Engineer: The target is a STAS domain-containing protein from Actinoallomurus, possibly just one domain of it: MEELTLTHRRLPGTTVVAVGGELDAATARGLEAFLSEVLHEGDDLVFDLTALTFMDTSGLGVILAAGERTRRLGGRPCLAGLRGGPARVVALTGIASAVPVYDTVDDALVTATGAAAGAMAY

The starting binder is a nanobody: QVQLQESGGGLVQAGGSLRLSCAASGSSISNFVLGWYRQAPGKQRELVAVILGKFTIYADSVKGRFTISRDNAKNTVYLQMDSLRPEDTAVYYCNALDLSRDIEEYWGQGTQVTVSS

A model of the two together, with the target as the first chain:
């Protein structure tokens, strides 16, 4: 069983949180505590899920709670880099209709930094 | 195994209300992701609402008019539909997801909702 791995980096107006390993009932509190330490009011939140290998209802709940808080405080949450089982979970639950999902962190960051104002894709 | 049975569909005038119920049997759904989907004739099935723990997700077309809820003691999920419109006419399906290591998805047989002008 892989441990949950957590890192973050802060960019202007955006916090990227990388979540790797297994996000489940046993590890969800660790993510919750990490988020409470690293998130800033008003920042966009990018979850880098490239290294995430498993996610259940408990893990999804923490991600959704962080997204809800981010929106309430003026930021925009999103998910990036989903693969394997976690990608299937997101597809089956329909949460993409509430939390934007990007193929890559770079795609998410282009949108989060406002490059969309006529410079996107160019 | 989980079996889902919808009820509460029917014919209603525009502006009216209906409450759909979906009773589960076989095992507890308290840790499942629960949802309502709908399919109008000639269209693909679309998400209406999802509930996961305390969190709810709604399609934009139903926000403010529909409310999903659950009663774990009755092993039941509900959809309260207010301010109904003719475009809400569809077969409504209950969905339950067990997100264990072997993901399991369950569907009800559906209940017809018809909203007349």
């Amino acid at each position: 069983m892989e441990e949950l791995t957590l890192t973050h980096r802060r960019l202007p107006g955006t916090t990227v949180v990388a979540v790797g390993g297994e996000l489940d009932a046993a590890t969800a509190r660790g993510l919750e505590a990490f988020l409470s330490e690293v998130l800033h009011e008003g920042d966009d939140l990018v979850f880098d899920l490239t290294a995430l290998t498993f996610m259940d209802t408990s893990g999804l709940g923490v991600i959704l709670a962080a997204g809800e808080r981010t929106r309430r405080l003026g930021g925009r949450p999103c998910l990036a880099g989903l693969r394997g089982g976690p990608a299937r979970v997101v597809a089956l639950t329909g949460i993409a209709s509430a939390v934007p999902v990007y193929d890559t962190v770079d795609d998410a960051l282009v949108t989060a930094t406002g490059a969309a104002a006529g410079a996107m894709a160019y | 195994q989980v079996q889902l049975q919808e009820s509460g569909g029917g014919l209603v005038q525009a502006g009216g209300s209906l409450r759909l119920s979906c009773a589960a049997s076989g095992s507890s759904i308290s840790n499942f992701v629960l949802g309502w989907y709908r399919q109008a004739p000639g269209k693909q099935r679309e998400l209406v609402a999802v509930i996961l723990g305390k969190f709810t997700i709604y399609a934009d077309s139903v926000k403010g008019r529909f409310t999903i809820s659950r009663d774990n003691a009755k092993n039941t999920v509900y959809l309260q539909m207010d301010s109904l419109r003719p475009e809400d006419t569809a077969v409504y399906y209950c969905n339950a997801l067990d997100l264990s290591r072997d993901i399991e998805e369950y569907w009800g047989q559906g209940t017809q909702v018809t909203v007349s002008s």

How does it sit?

Analyst: All the structures and effects here are computed, not measured, and numbering runs sequentially along each chain. The nanobody covers two helical stretches. In CDR2, Leu52 meets target Thr57 and Leu60, Phe55 meets Leu64 and Ala65, and Ile57 meets Ile95 and Ala98. CDR1's Val33 rests on target Thr93, and framework Leu47 on Gly94. In CDR3, Leu97 lies against target Leu92 and Thr93, Leu99 against Asp56 and Val89, and Ile103 against Arg88. Binder Arg101 touches Phe54 and forms salt bridges with Glu22 and Asp24.

Engineer: What does Leu97Arg in CDR3 do?

Analyst: It is predicted to weaken binding. Arginine keeps contact with target Leu92 and hydrogen-bonds to its backbone, but loses Thr93, while binder Leu99 comes away from Asp56 and Val89. One hydrogen bond apparently cannot repay the disturbed packing.

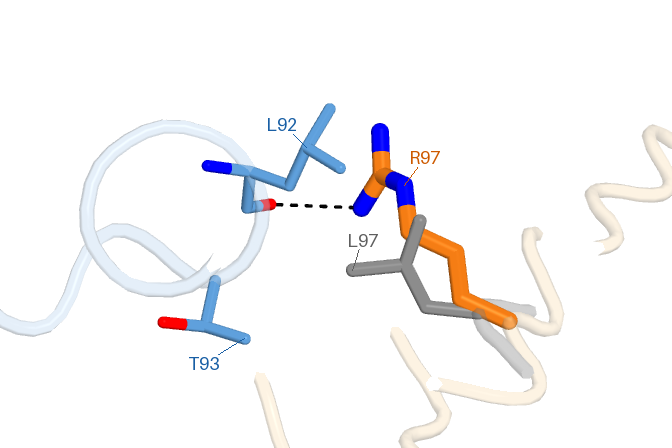
Leu97Arg beside target Leu92 and Thr93, with the old side chain gray, the new one orange and target residues blue. The close-ups each come from a single predicted structure, whose polar contacts are dashed; the description keeps to bonds found in a majority of the models.

Engineer: And Ile103Ala, further along that loop?

Analyst: Predicted binding weakens. Isoleucine rests against target Arg88, which alanine's methyl group hardly reaches, and binder Arg101 loses its salt bridge to Asp24. Alanine is probably too small here.

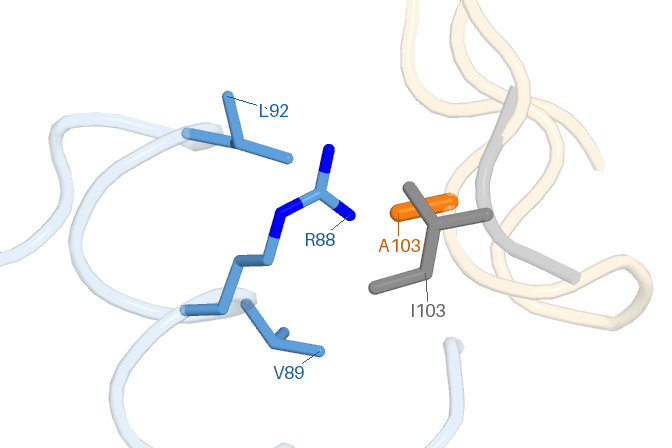
Ile103Ala with target Arg88, Val89 and Leu92.

Engineer: How does Leu99His fare?

Analyst: It is predicted to weaken binding greatly. Leucine fits against target Asp56 and Val89, but histidine yields no reliable pose, so its contacts are unknown. A rigid, polar ring may suit the spot poorly.

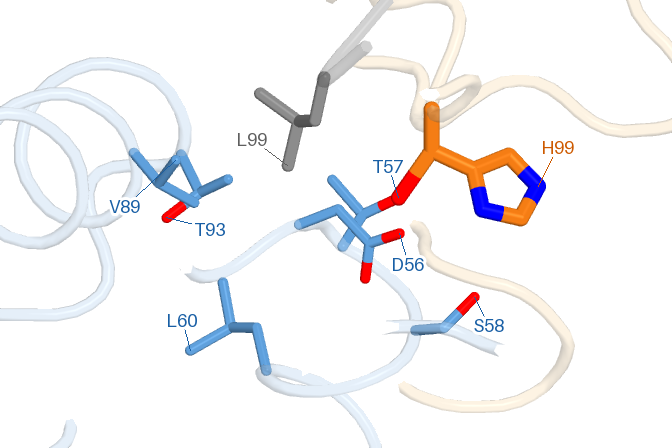
Leu99His with target Asp56, Thr57, Ser58, Leu60, Val89 and Thr93.

Engineer: What about Phe55Gln in CDR2?

Analyst: Predicted binding is about the same, so the parent sequence stays. Glutamine covers target Leu64 and Ala65 as phenylalanine does, and binder Val33 gains contact with Thr57. An aromatic ring seems dispensable here.

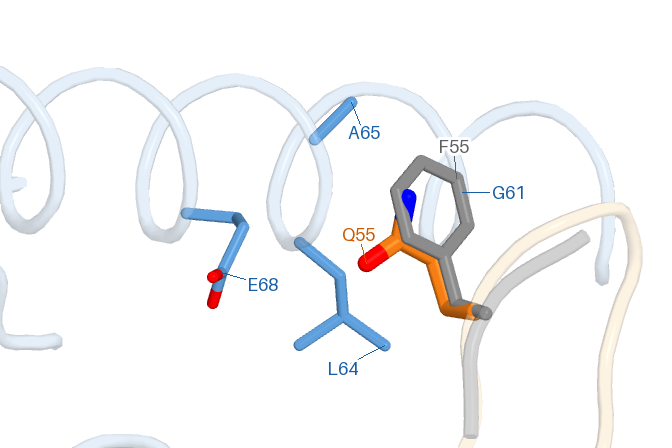
Phe55Gln with target Gly61, Leu64, Ala65 and Glu68.

Engineer: And Gly53Leu, in the same loop?

Analyst: This mutation is predicted to strengthen binding and joins the parent sequence. Glycine makes no lasting contact, whereas leucine settles against target Thr57, probably covering surface that glycine leaves open.

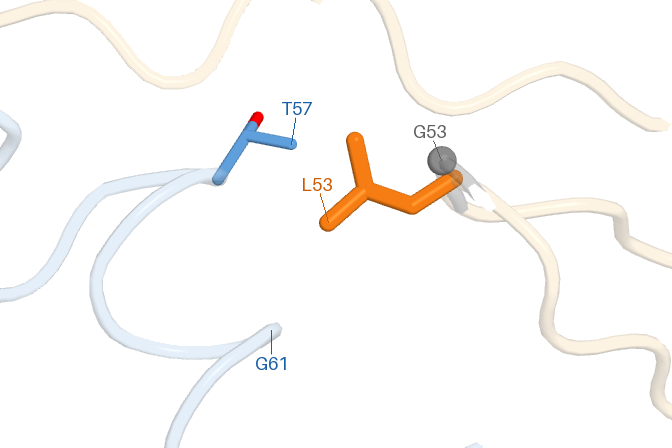
Gly53Leu with target Thr57 and Gly61.

Engineer: What happens with Asn31Gly in CDR1?

Analyst: The prediction hardly moves, and Asn31 stays. Its backbone hydrogen bond to target Thr57 gives way to a faint touch, which suggests that the bond contributes little alone.

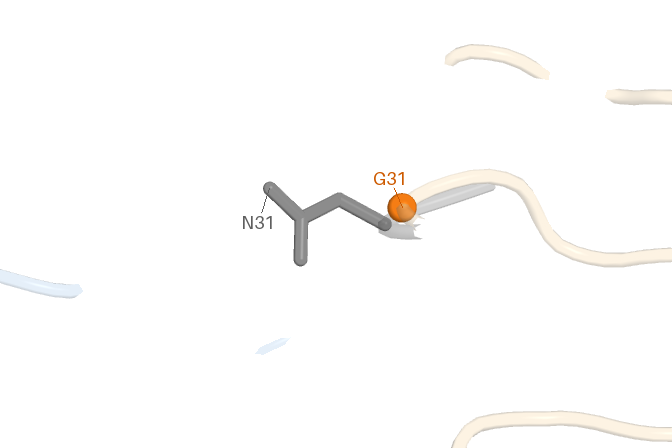
Asn31Gly, with no target residue near enough to draw.

Engineer: Back in CDR3, what does Arg101Gly do?

Analyst: It is predicted to strengthen binding, and this candidate becomes the parent sequence. The salt bridge to target Glu22 disappears and Phe54 is only grazed, but binder Ile103 gains contact with Val89. Exposed salt bridges often yield little because water competes for both charges, and removing arginine may let the loop sit better.

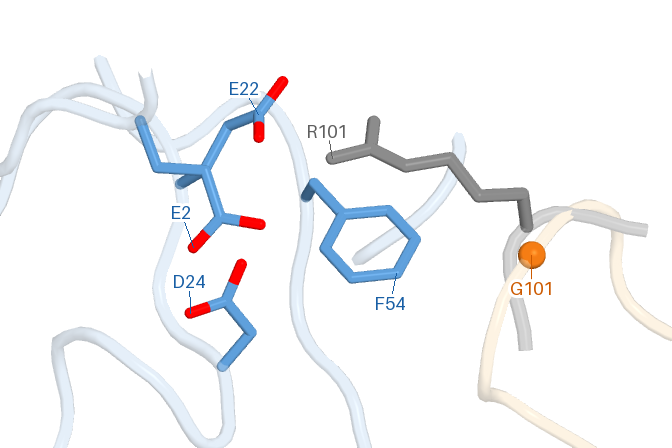
Arg101Gly with target Glu2, Glu22, Asp24 and Phe54.

Engineer: What about Leu99Phe?

Analyst: Predicted binding weakens sharply. Phenylalanine keeps leucine's contacts with target Asp56 and Val89 and adds Thr57, so lost contacts cannot explain it. Taken with histidine, it suggests that a ring is the wrong shape for this space.

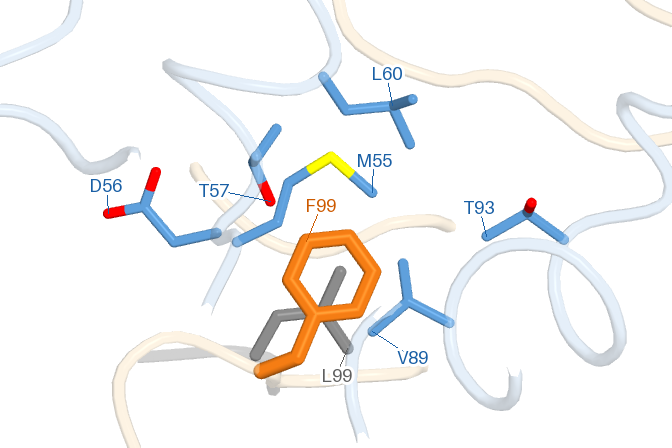
Leu99Phe with target Met55, Asp56, Thr57, Leu60, Val89 and Thr93.

Engineer: And Leu99Val?

Analyst: Valine is predicted to weaken binding, though less than the rings do. It still meets target Asp56 and Val89, but binder Ile103 loses Leu92. The shorter side chain may shift the loop, so leucine's length and shape both appear to matter.

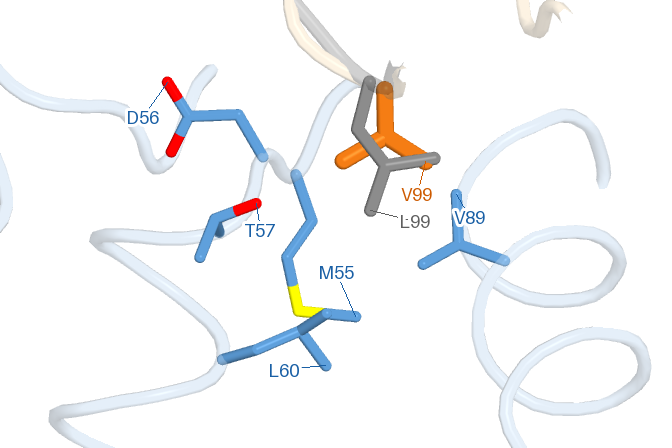
Leu99Val with target Met55, Asp56, Thr57, Leu60 and Val89.

Engineer: How does Leu52Ile in CDR2 compare?

Analyst: Binding is predicted to strengthen, and the mutation is carried forward. In the parent sequence, leucine touches target Thr57, Leu60 and Leu64, while isoleucine keeps only the two leucines. Its branch nearer the backbone may fit that hydrophobic surface better, though the contacts alone don't explain the gain.

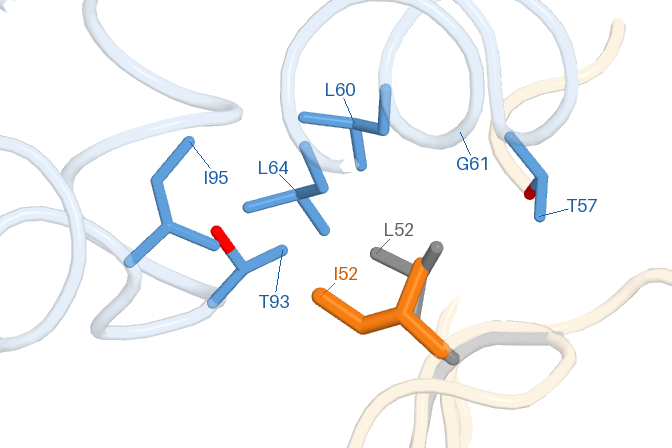
Leu52Ile with target Thr57, Leu60, Gly61, Leu64, Thr93 and Ile95.

Engineer: What does Ile103Val do?

Analyst: It leaves predicted binding essentially unchanged and isn't kept. Isoleucine now reaches target Arg88, Val89 and Leu92, and valine only Arg88. Given the alanine result, firm contact with Arg88 may be what counts most.

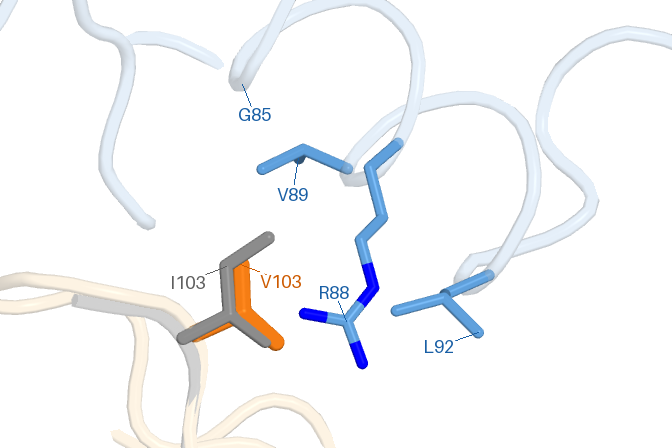
Ile103Val with target Gly85, Arg88, Val89 and Leu92.

Engineer: And Ser100Asp, also in CDR3?

Analyst: No real change in binding is predicted, so serine stays. It only brushes target Phe54 and Asp56, and aspartate makes no steady contact, so there seems little to lose.

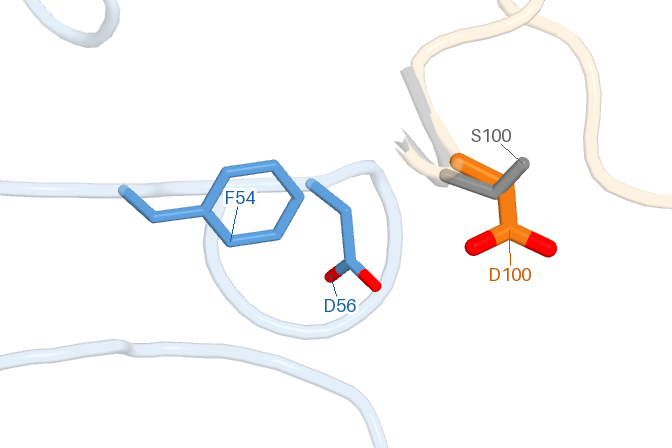
Ser100Asp with target Phe54 and Asp56.

Engineer: What about Ser30Arg in CDR1?

Analyst: Predicted binding holds level, and the parent sequence stands. Neither side chain engages the target consistently, so the added charge has no evident partner.

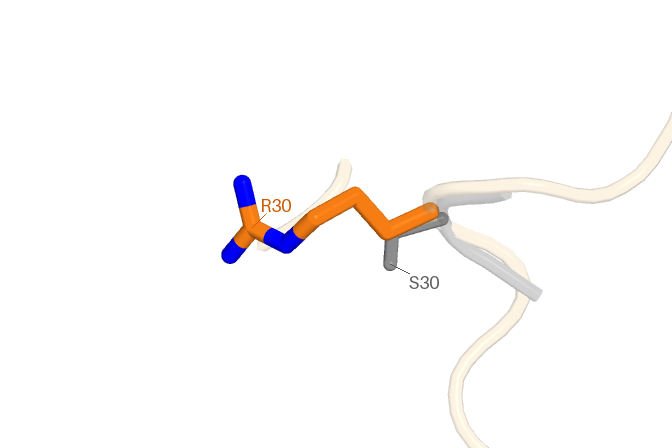
Ser30Arg, with no target residue within drawing range.

Engineer: How does Ile103Asp fare?

Analyst: It is predicted to weaken binding. Aspartate forms a salt bridge with target Arg88 but gives up isoleucine's packing against Arg88, Val89 and Leu92. This site seems to prefer a branched hydrocarbon side chain to an opposite charge.

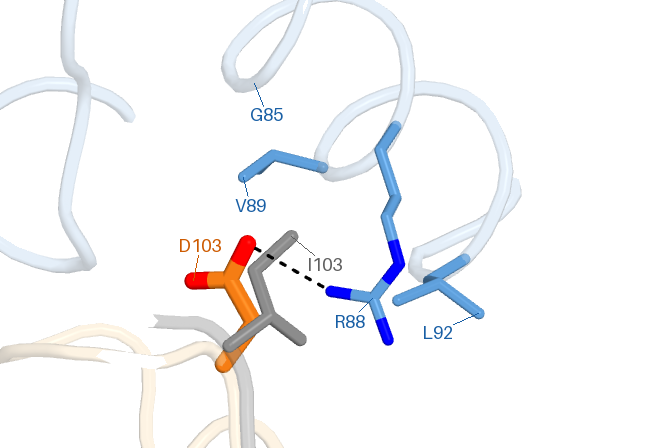
Ile103Asp with target Gly85, Arg88, Val89 and Leu92.

Engineer: And Val33His in CDR1?

Analyst: A large weakening of binding is predicted. Histidine keeps valine's contact with target Thr93, and it also touches and hydrogen-bonds to Thr57. Binder Leu47, Ile57 and Leu97 gain contacts with Gly94, Ala98 and Thr93 respectively, while Asn31 loses its backbone bond to Thr57. That bond seems minor given Asn31Gly, so the contacts don't account for the drop. Burying a larger, polar ring may be the cost.

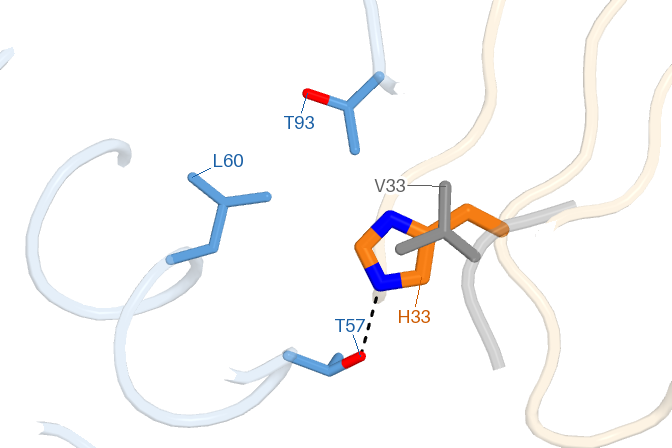
Val33His with target Thr57, Leu60 and Thr93.

Engineer: What happens with Phe55Met?

Analyst: Methionine is predicted to weaken binding. Phenylalanine now lies across target Gly61, Leu64 and Ala65, whereas methionine touches Leu64 and Glu68, and binder Ile57 picks up Ala98. Glutamine keeps Ala65 and is tolerated in the earlier parent sequence, so covering that part of the helix may matter more than hydrophobicity alone.

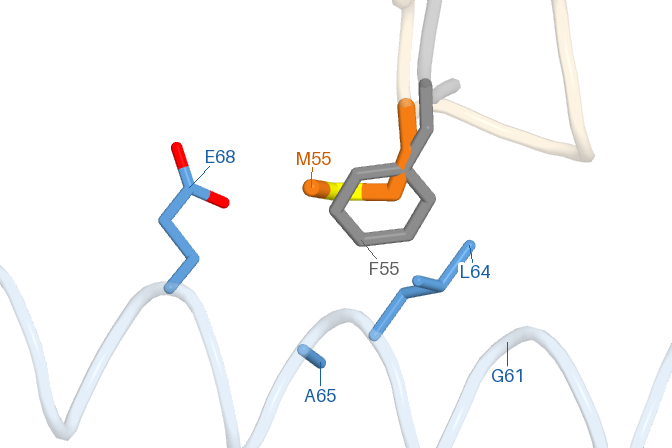
Phe55Met with target Gly61, Leu64, Ala65 and Glu68.

Engineer: What about Gly101Leu?

Analyst: It makes little difference to predicted binding, and glycine stays. Both residues only skim target Phe54. The earlier gain here therefore probably comes from removing arginine rather than from glycine's flexibility.

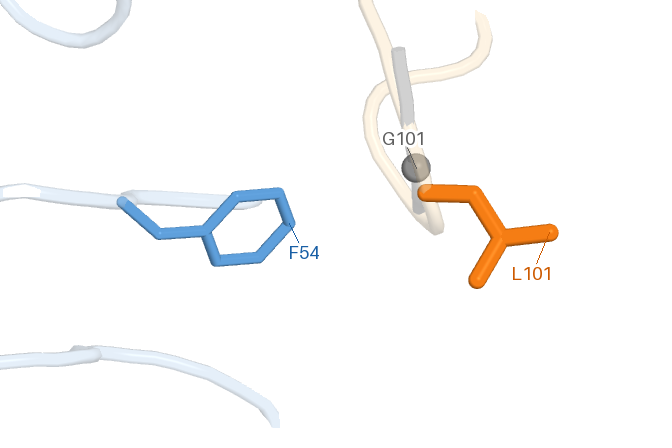
Gly101Leu with target Phe54.

Engineer: And Leu53Gln?

Analyst: Binding is predicted to be much the same, so leucine is retained. Its packing on target Thr57 becomes light contact with Thr57, Ser58 and Gly61. Having a side chain here seems to matter more than its being hydrophobic.

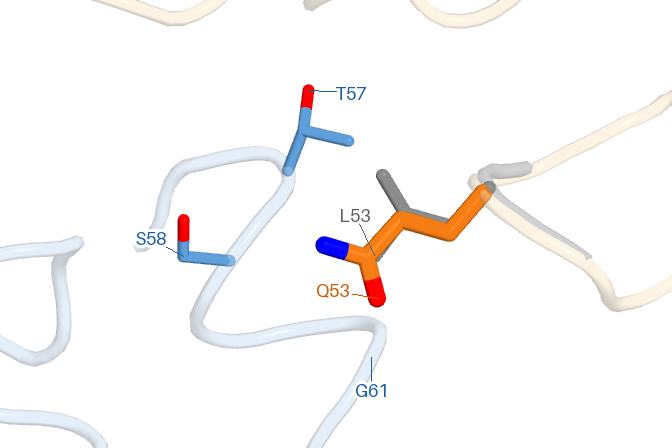
Leu53Gln with target Thr57, Ser58 and Gly61.

Engineer: Which candidate is best overall?

Analyst: The one carrying Leu52Ile/Gly53Leu/Arg101Gly, which is predicted to bind far more strongly than the start. Its modelled interface is confident and includes a hydrogen bond from framework Tyr37 to the backbone of target Leu92. Its sequence is: QVQLQESGGGLVQAGGSLRLSCAASGSSISNFVLGWYRQAPGKQRELVAVIILKFTIYADSVKGRFTISRDNAKNTVYLQMDSLRPEDTAVYYCNALDLSGDIEEYWGQGTQVTVSS

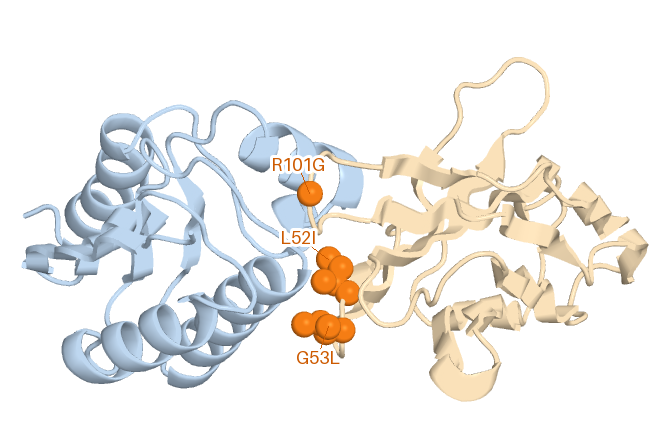
The final complex, with the target pale blue, the binder pale orange and side chains that differ from the start as orange spheres.

Engineer: So what does this target want from a binder?

Analyst: The predictions favor well-fitted, mostly nonpolar side chains against its two helical stretches. In CDR3, that means leucine at 99 against target Asp56 and Val89, leucine at 97 against Leu92, and isoleucine or valine at 103 against Arg88. In CDR1, they favor the compact Val33 on target Thr93. In CDR2, they favor isoleucine at 52 on target Leu60 and Leu64, leucine or glutamine at 53 near Thr57, and phenylalanine or glutamine at 55 across Leu64 and Ala65. Binder positions 30, 31 and 100 tolerate the changes tried.

They disfavor rings at 99 and histidine at 33 most strongly, followed by valine at 99, alanine at 103, methionine at 55 and arginine at 101. Trading packing for a hydrogen bond or salt bridge, as with arginine at 97 or aspartate at 103, is also predicted to weaken binding.